# Interface changes in an antibody Fv designed against a *Thiomicrorhabdus chilensis* protein

The starting design is an antibody Fv of 231 residues, modelled against a precorrin-2 dehydrogenase/sirohydrochlorin ferrochelatase family protein from *Thiomicrorhabdus chilensis*. Residues are numbered sequentially along each chain, not by an antibody convention.

Target sequence: MEHLPILVNLKGKHCLVVGGGEEAANKADLLIRAGAILTVIAPHMSEAMRKHLSAGHIVWDIEQFSAEAMSHVPRPCFVVSVAENASINRAVARYCQQHHILVSLLGEREQSNFLFFNED

Starting design: VH: QVQLQESGGGLVNLGGSMTLSCVASGFTLSRYRMSWVRQTPEKTLELVAAISAILAVKYYPDTLKGRVTISRDNAKKTLYLQMSSLNFEDTALYYCARDNQEILSLYYWGQGTTVTVSS VL: DIELTQSPPSLPVSLGDQVSISCRSSQSLVDSDGYNYLHWYLQKPGQSPKLVIYKASDRASGVPDRFSGSGSGTDFTLKISRVAAEDLGLYFCSQRLGTFTTFGSGTKLEIK

Predicted starting complex, target first:
Amino acid sequence: MEHLPILVNLKGKHCLVVGGGEEAANKADLLIRAGAILTVIAPHMSEAMRKHLSAGHIVWDIEQFSAEAMSHVPRPCFVVSVAENASINRAVARYCQQHHILVSLLGEREQSNFLFFNED
Amino acid sequence: QVQLQESGGGLVNLGGSMTLSCVASGFTLSRYRMSWVRQTPEKTLELVAAISAILAVKYYPDTLKGRVTISRDNAKKTLYLQMSSLNFEDTALYYCARDNQEILSLYYWGQGTTVTVSS
Amino acid sequence: DIELTQSPPSLPVSLGDQVSISCRSSQSLVDSDGYNYLHWYLQKPGQSPKLVIYKASDRASGVPDRFSGSGSGTDFTLKISRVAAEDLGLYFCSQRLGTFTTFGSGTKLEIK
Repeated sequence: MEHLPILVNLKGKHCLVVGGGEEAANKADLLIRAGAILTVIAPHMSEAMRKHLSAGHIVWDIEQFSAEAMSHVPRPCFVVSVAENASINRAVARYCQQHHILVSLLGEREQSNFLFFNED
Repeated sequence: QVQLQESGGGLVNLGGSMTLSCVASGFTLSRYRMSWVRQTPEKTLELVAAISAILAVKYYPDTLKGRVTISRDNAKKTLYLQMSSLNFEDTALYYCARDNQEILSLYYWGQGTTVTVSS
Repeated sequence: DIELTQSPPSLPVSLGDQVSISCRSSQSLVDSDGYNYLHWYLQKPGQSPKLVIYKASDRASGVPDRFSGSGSGTDFTLKISRVAAEDLGLYFCSQRLGTFTTFGSGTKLEIK
């Protein structure tokens, strides 16, 4: 068994999404419905993600991801990276590996610790 | 109910240092980008410093780097601006400002605190 | 830095006049979401700046419909169709593309 399916209750748990596009908004929706306290790091945000912001479900940091700046962020239990820039996704992966944080990376199944349902 | 109150301005000698404070209420300080903007006697508005939300990334104009520091104390709900090596061009009215994230603008402004650099 | 060239620097008017203020950006202000991140502020004497128009054309809350914004890319205009006494003051354009805010030099709207 390569992957173990689990049901996770994220109520009150901090999660991080890196990226602001439509795929990031889809992942954010799943985390929000699981009860997560969600921080989104992105320089830009799609209309779908702005709906999550307007509803009060996310905290948006209007920045590119920087591993150096993560010392100011409460430790997330899950990280999802869907940034358009592959170098950003790699920086997120290295940060999560170094700090033993579970990460899901767009297009990088081998480097991801978890996947969402309905991912191929 | 968002309120911003600047303080710490006044008269300062050329080459001196000072710290401005901005007490914030009605919101969680670390959830929003905060900025210091100054208005010169010629009424020109200039960004002096900004600090991002959770990541606390700090931004300074190139002309001010090395002598200006933005910081915040989330427990005291206070934003700070430290300035050193002050010159006459630093004479201005200094505003604390917060973004409205839905429209991406500096929407909330304090009343300002005046810094006057003299010899 | 994105430079904003604002004109005119002073705009003497009579109440009821229609006026226009111009702002030109050194770079396109269209973001990847298709919006122009150009804002307009009014600063009345003794007050802090207040948002009038955001994203080039949208009126801020409480702003009368005599205010309108237009333009795209690098050239932007604020129009006031019937200037009222409460519209007098100093107008600034401002850009928010990315994280580094810059401002135009200002236009003083005042009685002739």

The Fv sits with CDR-H2 against the target strand running from Val59 to Ile62. Heavy-chain Ala53, Ile54 and Leu55 make backbone hydrogen bonds to target Asp61, while heavy-chain Arg33 and Tyr59 hold target Glu63 through a salt bridge and a hydrogen bond, respectively. CDR-H3 meets target Trp60, and CDR-L1 reaches target His44 and Arg50.

All structures and outcomes described here come from computation, and none has been measured in an assay. Each mutant is built on, and compared with, the best design so far, called the working design.

## Heavy-chain L55F and Q101M

The mutant carrying heavy-chain L55F and Q101M is predicted to bind the target far worse. In the working design, heavy-chain Leu55 nestles among target Ile41, Asp61, Glu63 and Ala69, and heavy-chain Gln101 in CDR-H3 hydrogen-bonds to the backbone of target Trp60. The mutant cannot be placed reliably, so its contacts are unknown. Phenylalanine may fit the leucine site poorly, and methionine lacks glutamine's amide, but this pair alone cannot separate the effects. Neither change is kept.

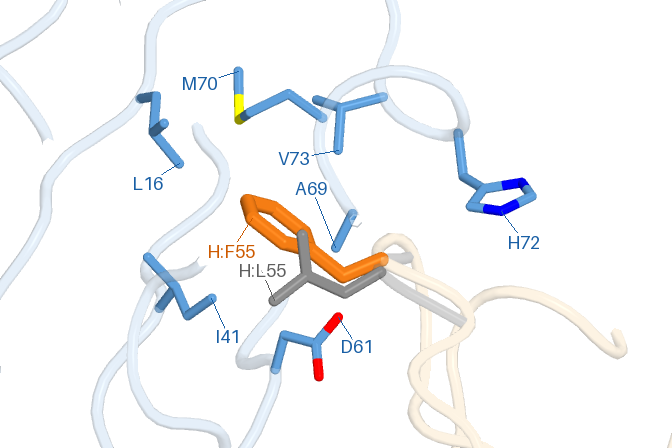
Heavy-chain L55F near target Ile41, Asp61, Ala69 and His72, with the old side chain in gray, the new one in orange and target residues in blue. These views use one predicted model apiece and draw its polar contacts as dashes; only those that persist from model to model count as bonds in the text.

## Heavy-chain L104Q

When binding is computed for heavy-chain L104Q, the result is parity with the working design. The CDR-H3 leucine rests against target Trp60, whereas glutamine only grazes target Arg50, Trp60 and Ile62. Heavy-chain Ile54 meanwhile gains contact with target Thr39. Either the leucine's hydrophobic contact contributes little or the adjustment elsewhere offsets its loss. Leucine stays.

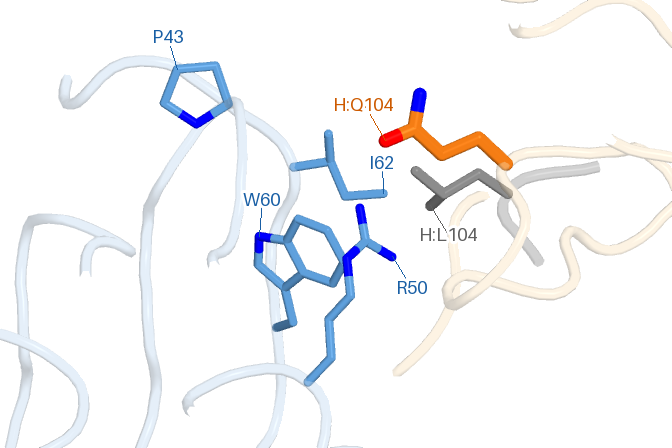
Heavy-chain L104Q with target Pro43, Arg50, Trp60 and Ile62.

## Heavy-chain A53N

Heavy-chain A53N is expected to disfavor complex formation strongly. The alanine lies against target Asp61 and bonds to it through the backbone. Asparagine still touches that residue, but the hydrogen bond gives way to one with the backbone of target Trp60. The exchange suggests that a larger side chain disturbs the close approach of CDR-H2 to the strand. The working design keeps alanine.

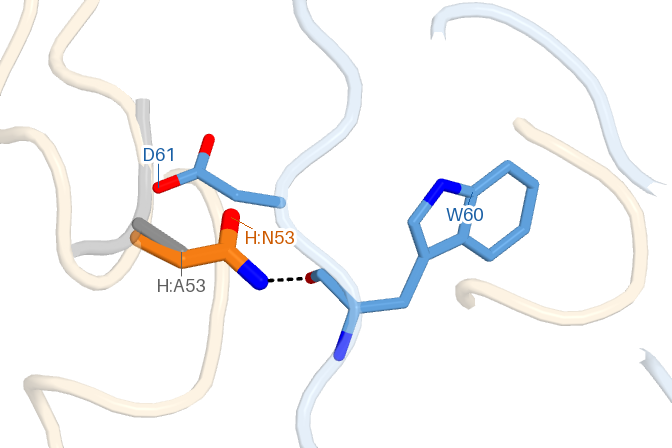
Heavy-chain A53N beside target Trp60 and Asp61.

## Heavy-chain A56I and L104H

With heavy-chain A56I and L104H, the modelled complex weakens. Isoleucine contacts target His72 as alanine does, while histidine trades the leucine's contact with target Trp60 for one with Ile62. Nearby, heavy-chain Ser52 loses its hydrogen bond to target Asp61 and heavy-chain Ala53 its packing there, although heavy-chain Ile54 gains packing against target Thr39 and Asp61. The branched isoleucine may shift CDR-H2, but neither change is isolated, and both are dropped.

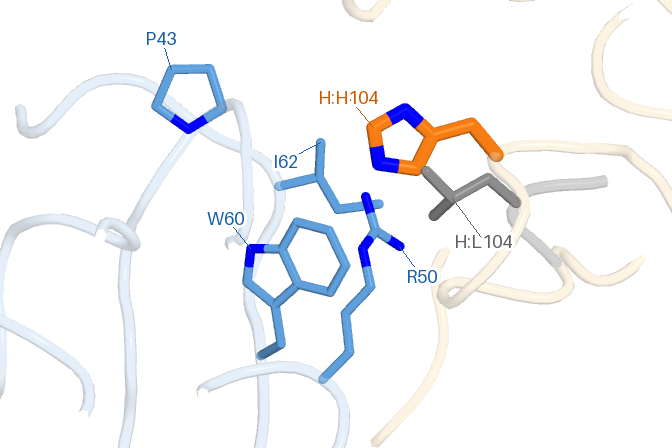
Heavy-chain L104H with target Pro43, Arg50, Trp60 and Ile62.

## Heavy-chain I54S and E102Y

Heavy-chain I54S with E102Y marks a large predicted regression from the working design. The isoleucine ordinarily covers target Val59 and Val73, and the CDR-H3 glutamate only brushes target Arg50 and Ser54. No dependable arrangement emerges for the mutant. Small, polar serine would plausibly leave the hydrophobic valines uncovered, though the bulky tyrosine could also interfere. The pair is discarded.

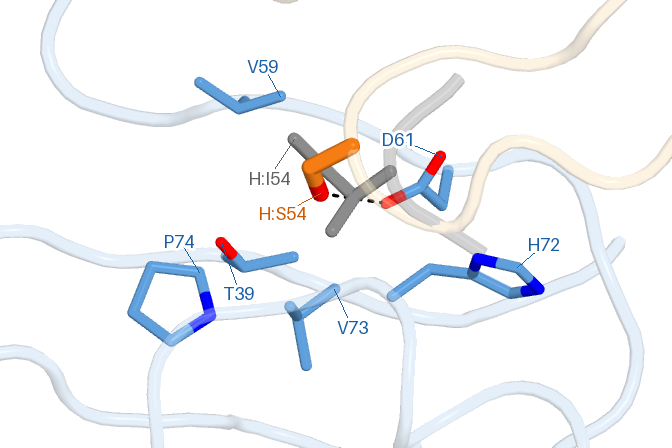
Heavy-chain I54S near target Thr39, Val59, Asp61 and Val73.

## Heavy-chain L55F and L104R

The heavy-chain L55F and L104R mutant is computed to bind far worse. It replaces the leucines that face target Ile41 and Trp60, respectively, and its position on the target is too uncertain to yield contacts. The recurrence of L55F in a severe loss casts suspicion on the rigid ring, although the charged arginine may add a penalty of its own. Both leucines remain.

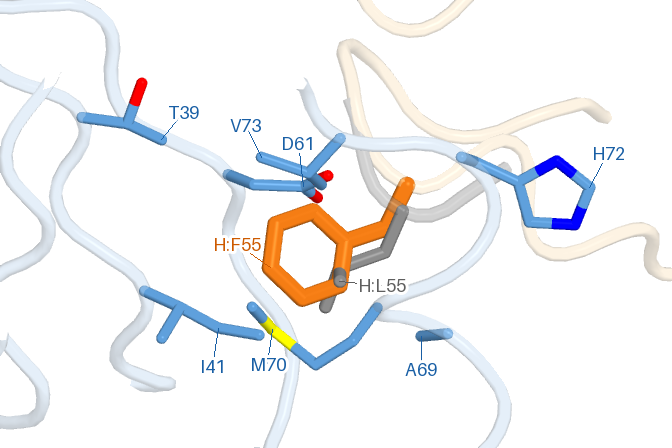
Heavy-chain L55F among target Ile41, Asp61, Ala69, Met70 and Val73.

## Heavy-chain S52D and A56Y

For heavy-chain S52D with A56Y, predicted binding shows a large loss relative to the working design. The serine hydrogen-bonds to target Asp61 and touches Glu63, and the alanine lies against target His72. The mutant has no trustworthy placement. An aspartate beside those acidic residues would probably be repelled, and tyrosine might crowd the histidine. Either could account for the loss, and neither is retained.

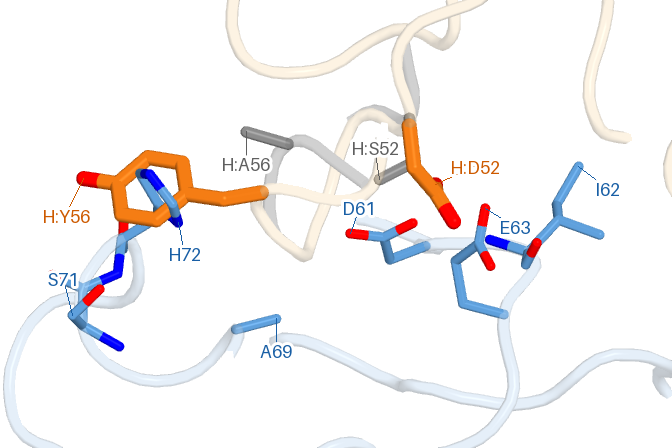
Heavy-chain A56Y and S52D laid onto the earlier design's pose, near target Asp61, Glu63 and His72.

## Heavy-chain L104Q and light-chain D33W

Heavy-chain L104Q with light-chain D33W is expected to leave complex formation essentially unaffected. The glutamine contacts target Ile62 where leucine contacts Trp60. In CDR-L1, the aspartate's salt bridge to target Arg50 is replaced by tryptophan packing against target Ser46. Since L104Q alone is also neutral, the salt bridge appears dispensable, or at least replaceable by packing. The working design is unchanged.

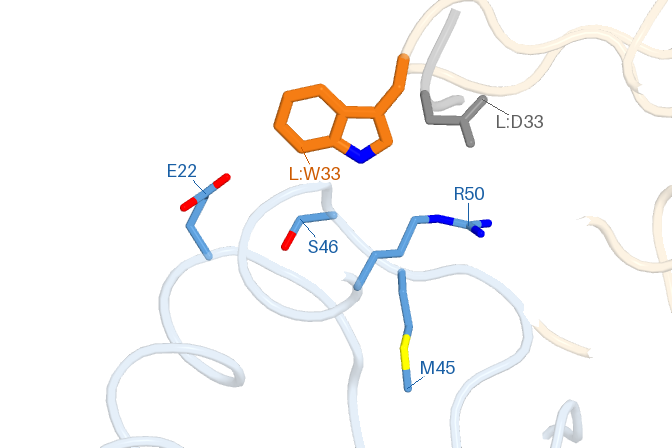
Light-chain D33W with target Glu22, Met45, Ser46 and Arg50.

## Heavy-chain Q101M

With heavy-chain Q101M alone, the modelled complex holds about as well as before. The hydrogen bond to the backbone of target Trp60 is lost, and methionine instead lies against target Trp60 and Ile62, apparently an even trade of polar for hydrophobic contact. The change is not adopted here, but its neutrality points to L55F as the main liability in their earlier pairing.

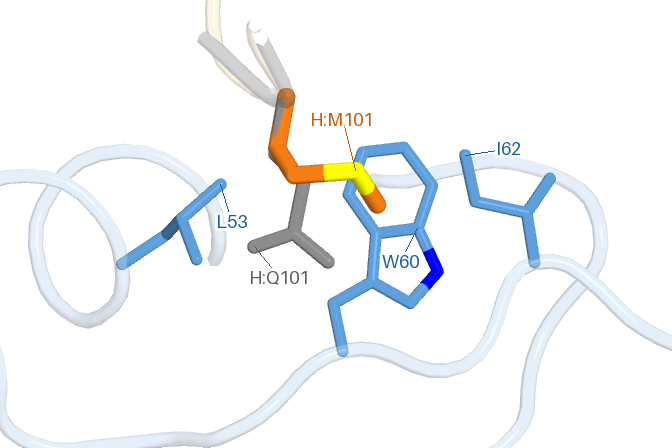
Heavy-chain Q101M near target Leu53, Trp60 and Ile62.

## Light-chain R96Y

Light-chain R96Y brings no appreciable change in predicted binding. Arginine and tyrosine alike only skim target Ile62 from CDR-L3, which suggests a peripheral position. Heavy-chain Arg33 gains a hydrogen bond to the backbone of target Ile62, without evident benefit. The change is set aside.

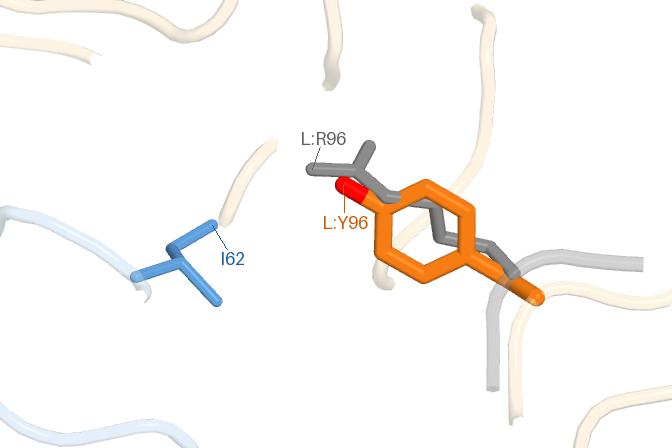
Light-chain R96Y beside target Ile62.

## Light-chain Y37F and T99K

The light-chain Y37F and T99K mutant is predicted to bind about as well as the working design. Light-chain position 37 in CDR-L1 makes only glancing contact with target Arg50, with or without its hydroxyl, and position 99 in CDR-L3 has no consistent partner as threonine or lysine. Little seems to be at stake at either site, and neither change is carried forward.

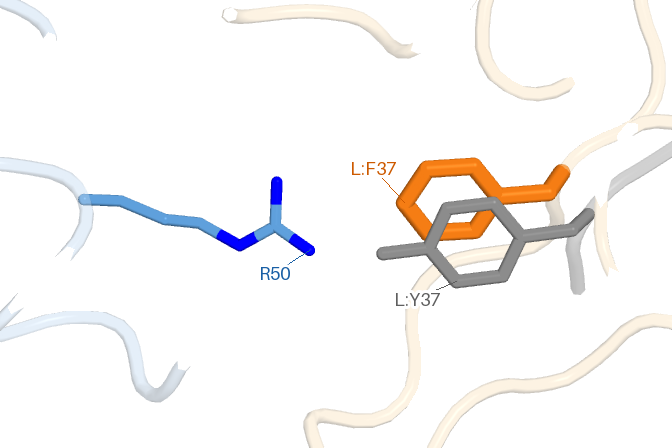
Light-chain Y37F beside target Arg50.

## Heavy-chain L55V and Q101E

Binding computed for heavy-chain L55V with Q101E falls far below that of the working design. The mutant cannot be positioned with confidence, so any explanation rests on the original contacts. Valine may be too short to reach target Ile41 and Ala69 as leucine does. Glutamate, unlike glutamine, cannot donate a side-chain hydrogen bond to the backbone of target Trp60, and it brings negative charge toward an acidic region. Either change may be responsible, and both are rejected.

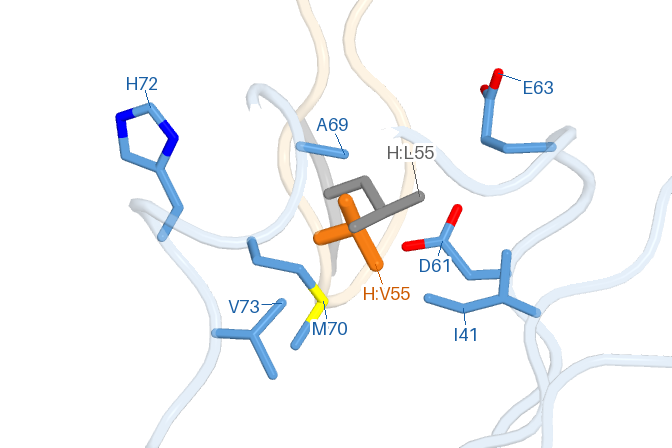
Heavy-chain L55V near target Ile41, Asp61, Glu63 and Ala69.

## Heavy-chain I54V and V57K

Heavy-chain I54V with V57K is expected to favor complex formation. Heavy-chain Val54 keeps the isoleucine's contact with target Val73 and its backbone bond to Asp61, while packing against target Thr39 and Asp61 in place of Val59. Heavy-chain Lys57 preserves the former valine's contact with target Glu63, adds a salt bridge to it, and extends to target Ser66 and Ala69. Heavy-chain Ser52 loses its hydrogen bond to target Asp61, so that bond appears not to be essential.

Charge complementarity is a plausible source of the gain, but the altered packing may share the credit. Both changes enter the working design.

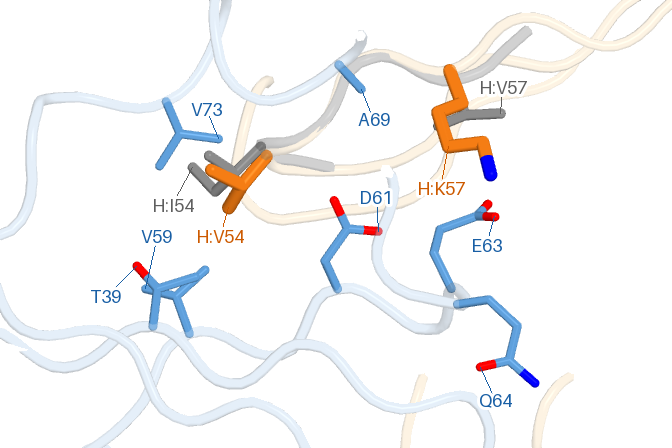
Heavy-chain I54V and V57K with target Thr39, Asp61, Glu63, Ala69 and Val73.

## Light-chain S32R

Owing to light-chain S32R, the modelled complex strengthens. The CDR-L1 serine scarcely reaches target His44, whereas arginine lies against it and forms a salt bridge with target Glu84. Its length and positive charge seem to engage loop residues that serine is too short to use. The change joins heavy-chain I54V and V57K in the working design.

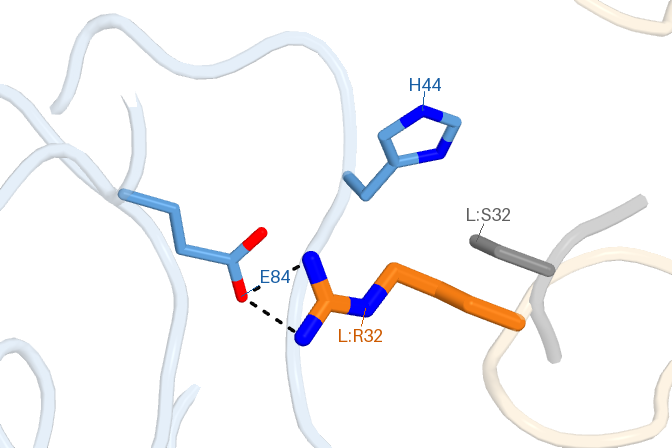
Light-chain S32R with target His44 and Glu84.

## Heavy-chain R31N and Q101M

Heavy-chain R31N with Q101M is a predicted improvement on the working design. In CDR-H1, asparagine touches target Val59 just as arginine does. Methionine gives up the backbone hydrogen bond to target Trp60 and keeps the contact that glutamine now makes with target Ile62, while heavy-chain Val54 gains packing against target Asp61. These small differences do not clearly explain the gain. The earlier neutrality of Q101M hints at a role for R31N, but the background differs, so neither can be credited alone. Both are kept.

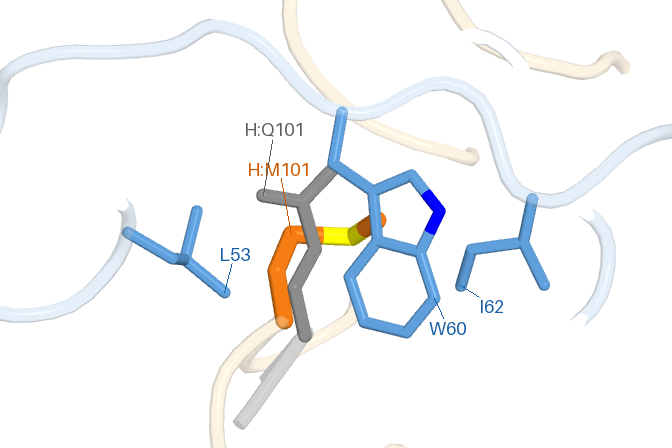
Heavy-chain Q101M with target Leu53, Trp60 and Ile62.

## The design with heavy-chain R31N, I54V, V57K and Q101M and light-chain S32R

This working design is the best overall. It is predicted to bind far better than the starting design, and its interface is modelled with confidence.

Final design: VH: QVQLQESGGGLVNLGGSMTLSCVASGFTLSNYRMSWVRQTPEKTLELVAAISAVLAKKYYPDTLKGRVTISRDNAKKTLYLQMSSLNFEDTALYYCARDNMEILSLYYWGQGTTVTVSS VL: DIELTQSPPSLPVSLGDQVSISCRSSQSLVDRDGYNYLHWYLQKPGQSPKLVIYKASDRASGVPDRFSGSGSGTDFTLKISRVAAEDLGLYFCSQRLGTFTTFGSGTKLEIK

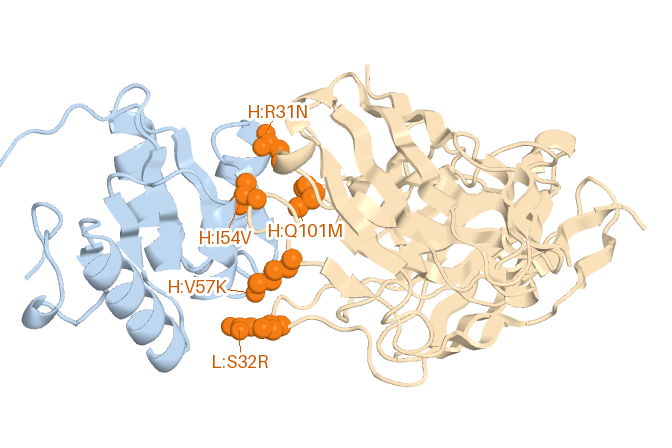
The whole final complex, with the target in pale blue, the binder in pale orange and side chains that differ from the start as orange spheres.

In the final model, heavy-chain Lys57 lies against target Glu63 and Ala69 and hydrogen-bonds to the backbone of target Gln64, so its salt bridge is not a constant feature. Some unchanged residues also engage more closely: heavy-chain Glu102 meets target Leu53 and Ser54, and light-chain Tyr35 and Tyr37 hydrogen-bond to target Glu47 and Arg50, respectively.

The predictions favor a binder anchored by CDR-H2, with its backbone bonded to target Asp61 and with heavy-chain Arg33 and Tyr59 holding target Glu63. In the heavy chain, the preferred pattern is a small alanine at 53, an aliphatic residue at 54, leucine at 55, and small uncharged residues at 52 and 56, although only position 53 is tested singly. Gains accompany long, positive side chains near acidic target residues, namely heavy-chain Lys57 by Glu63 and light-chain Arg32 by Glu84, and also the pairing of heavy-chain Asn31 with Met101. Glutamine or methionine serves at heavy-chain 101, leucine or glutamine serves at heavy-chain 104, and light-chain positions 33, 37, 96 and 99 tolerate the changes tried.

The predictions disfavor asparagine at heavy-chain 53. On the less certain evidence of paired changes, they also argue against resizing heavy-chain Leu55, making heavy-chain 54 small and polar, adding bulk at heavy-chain 56, and placing further negative charge beside the target's acidic strand.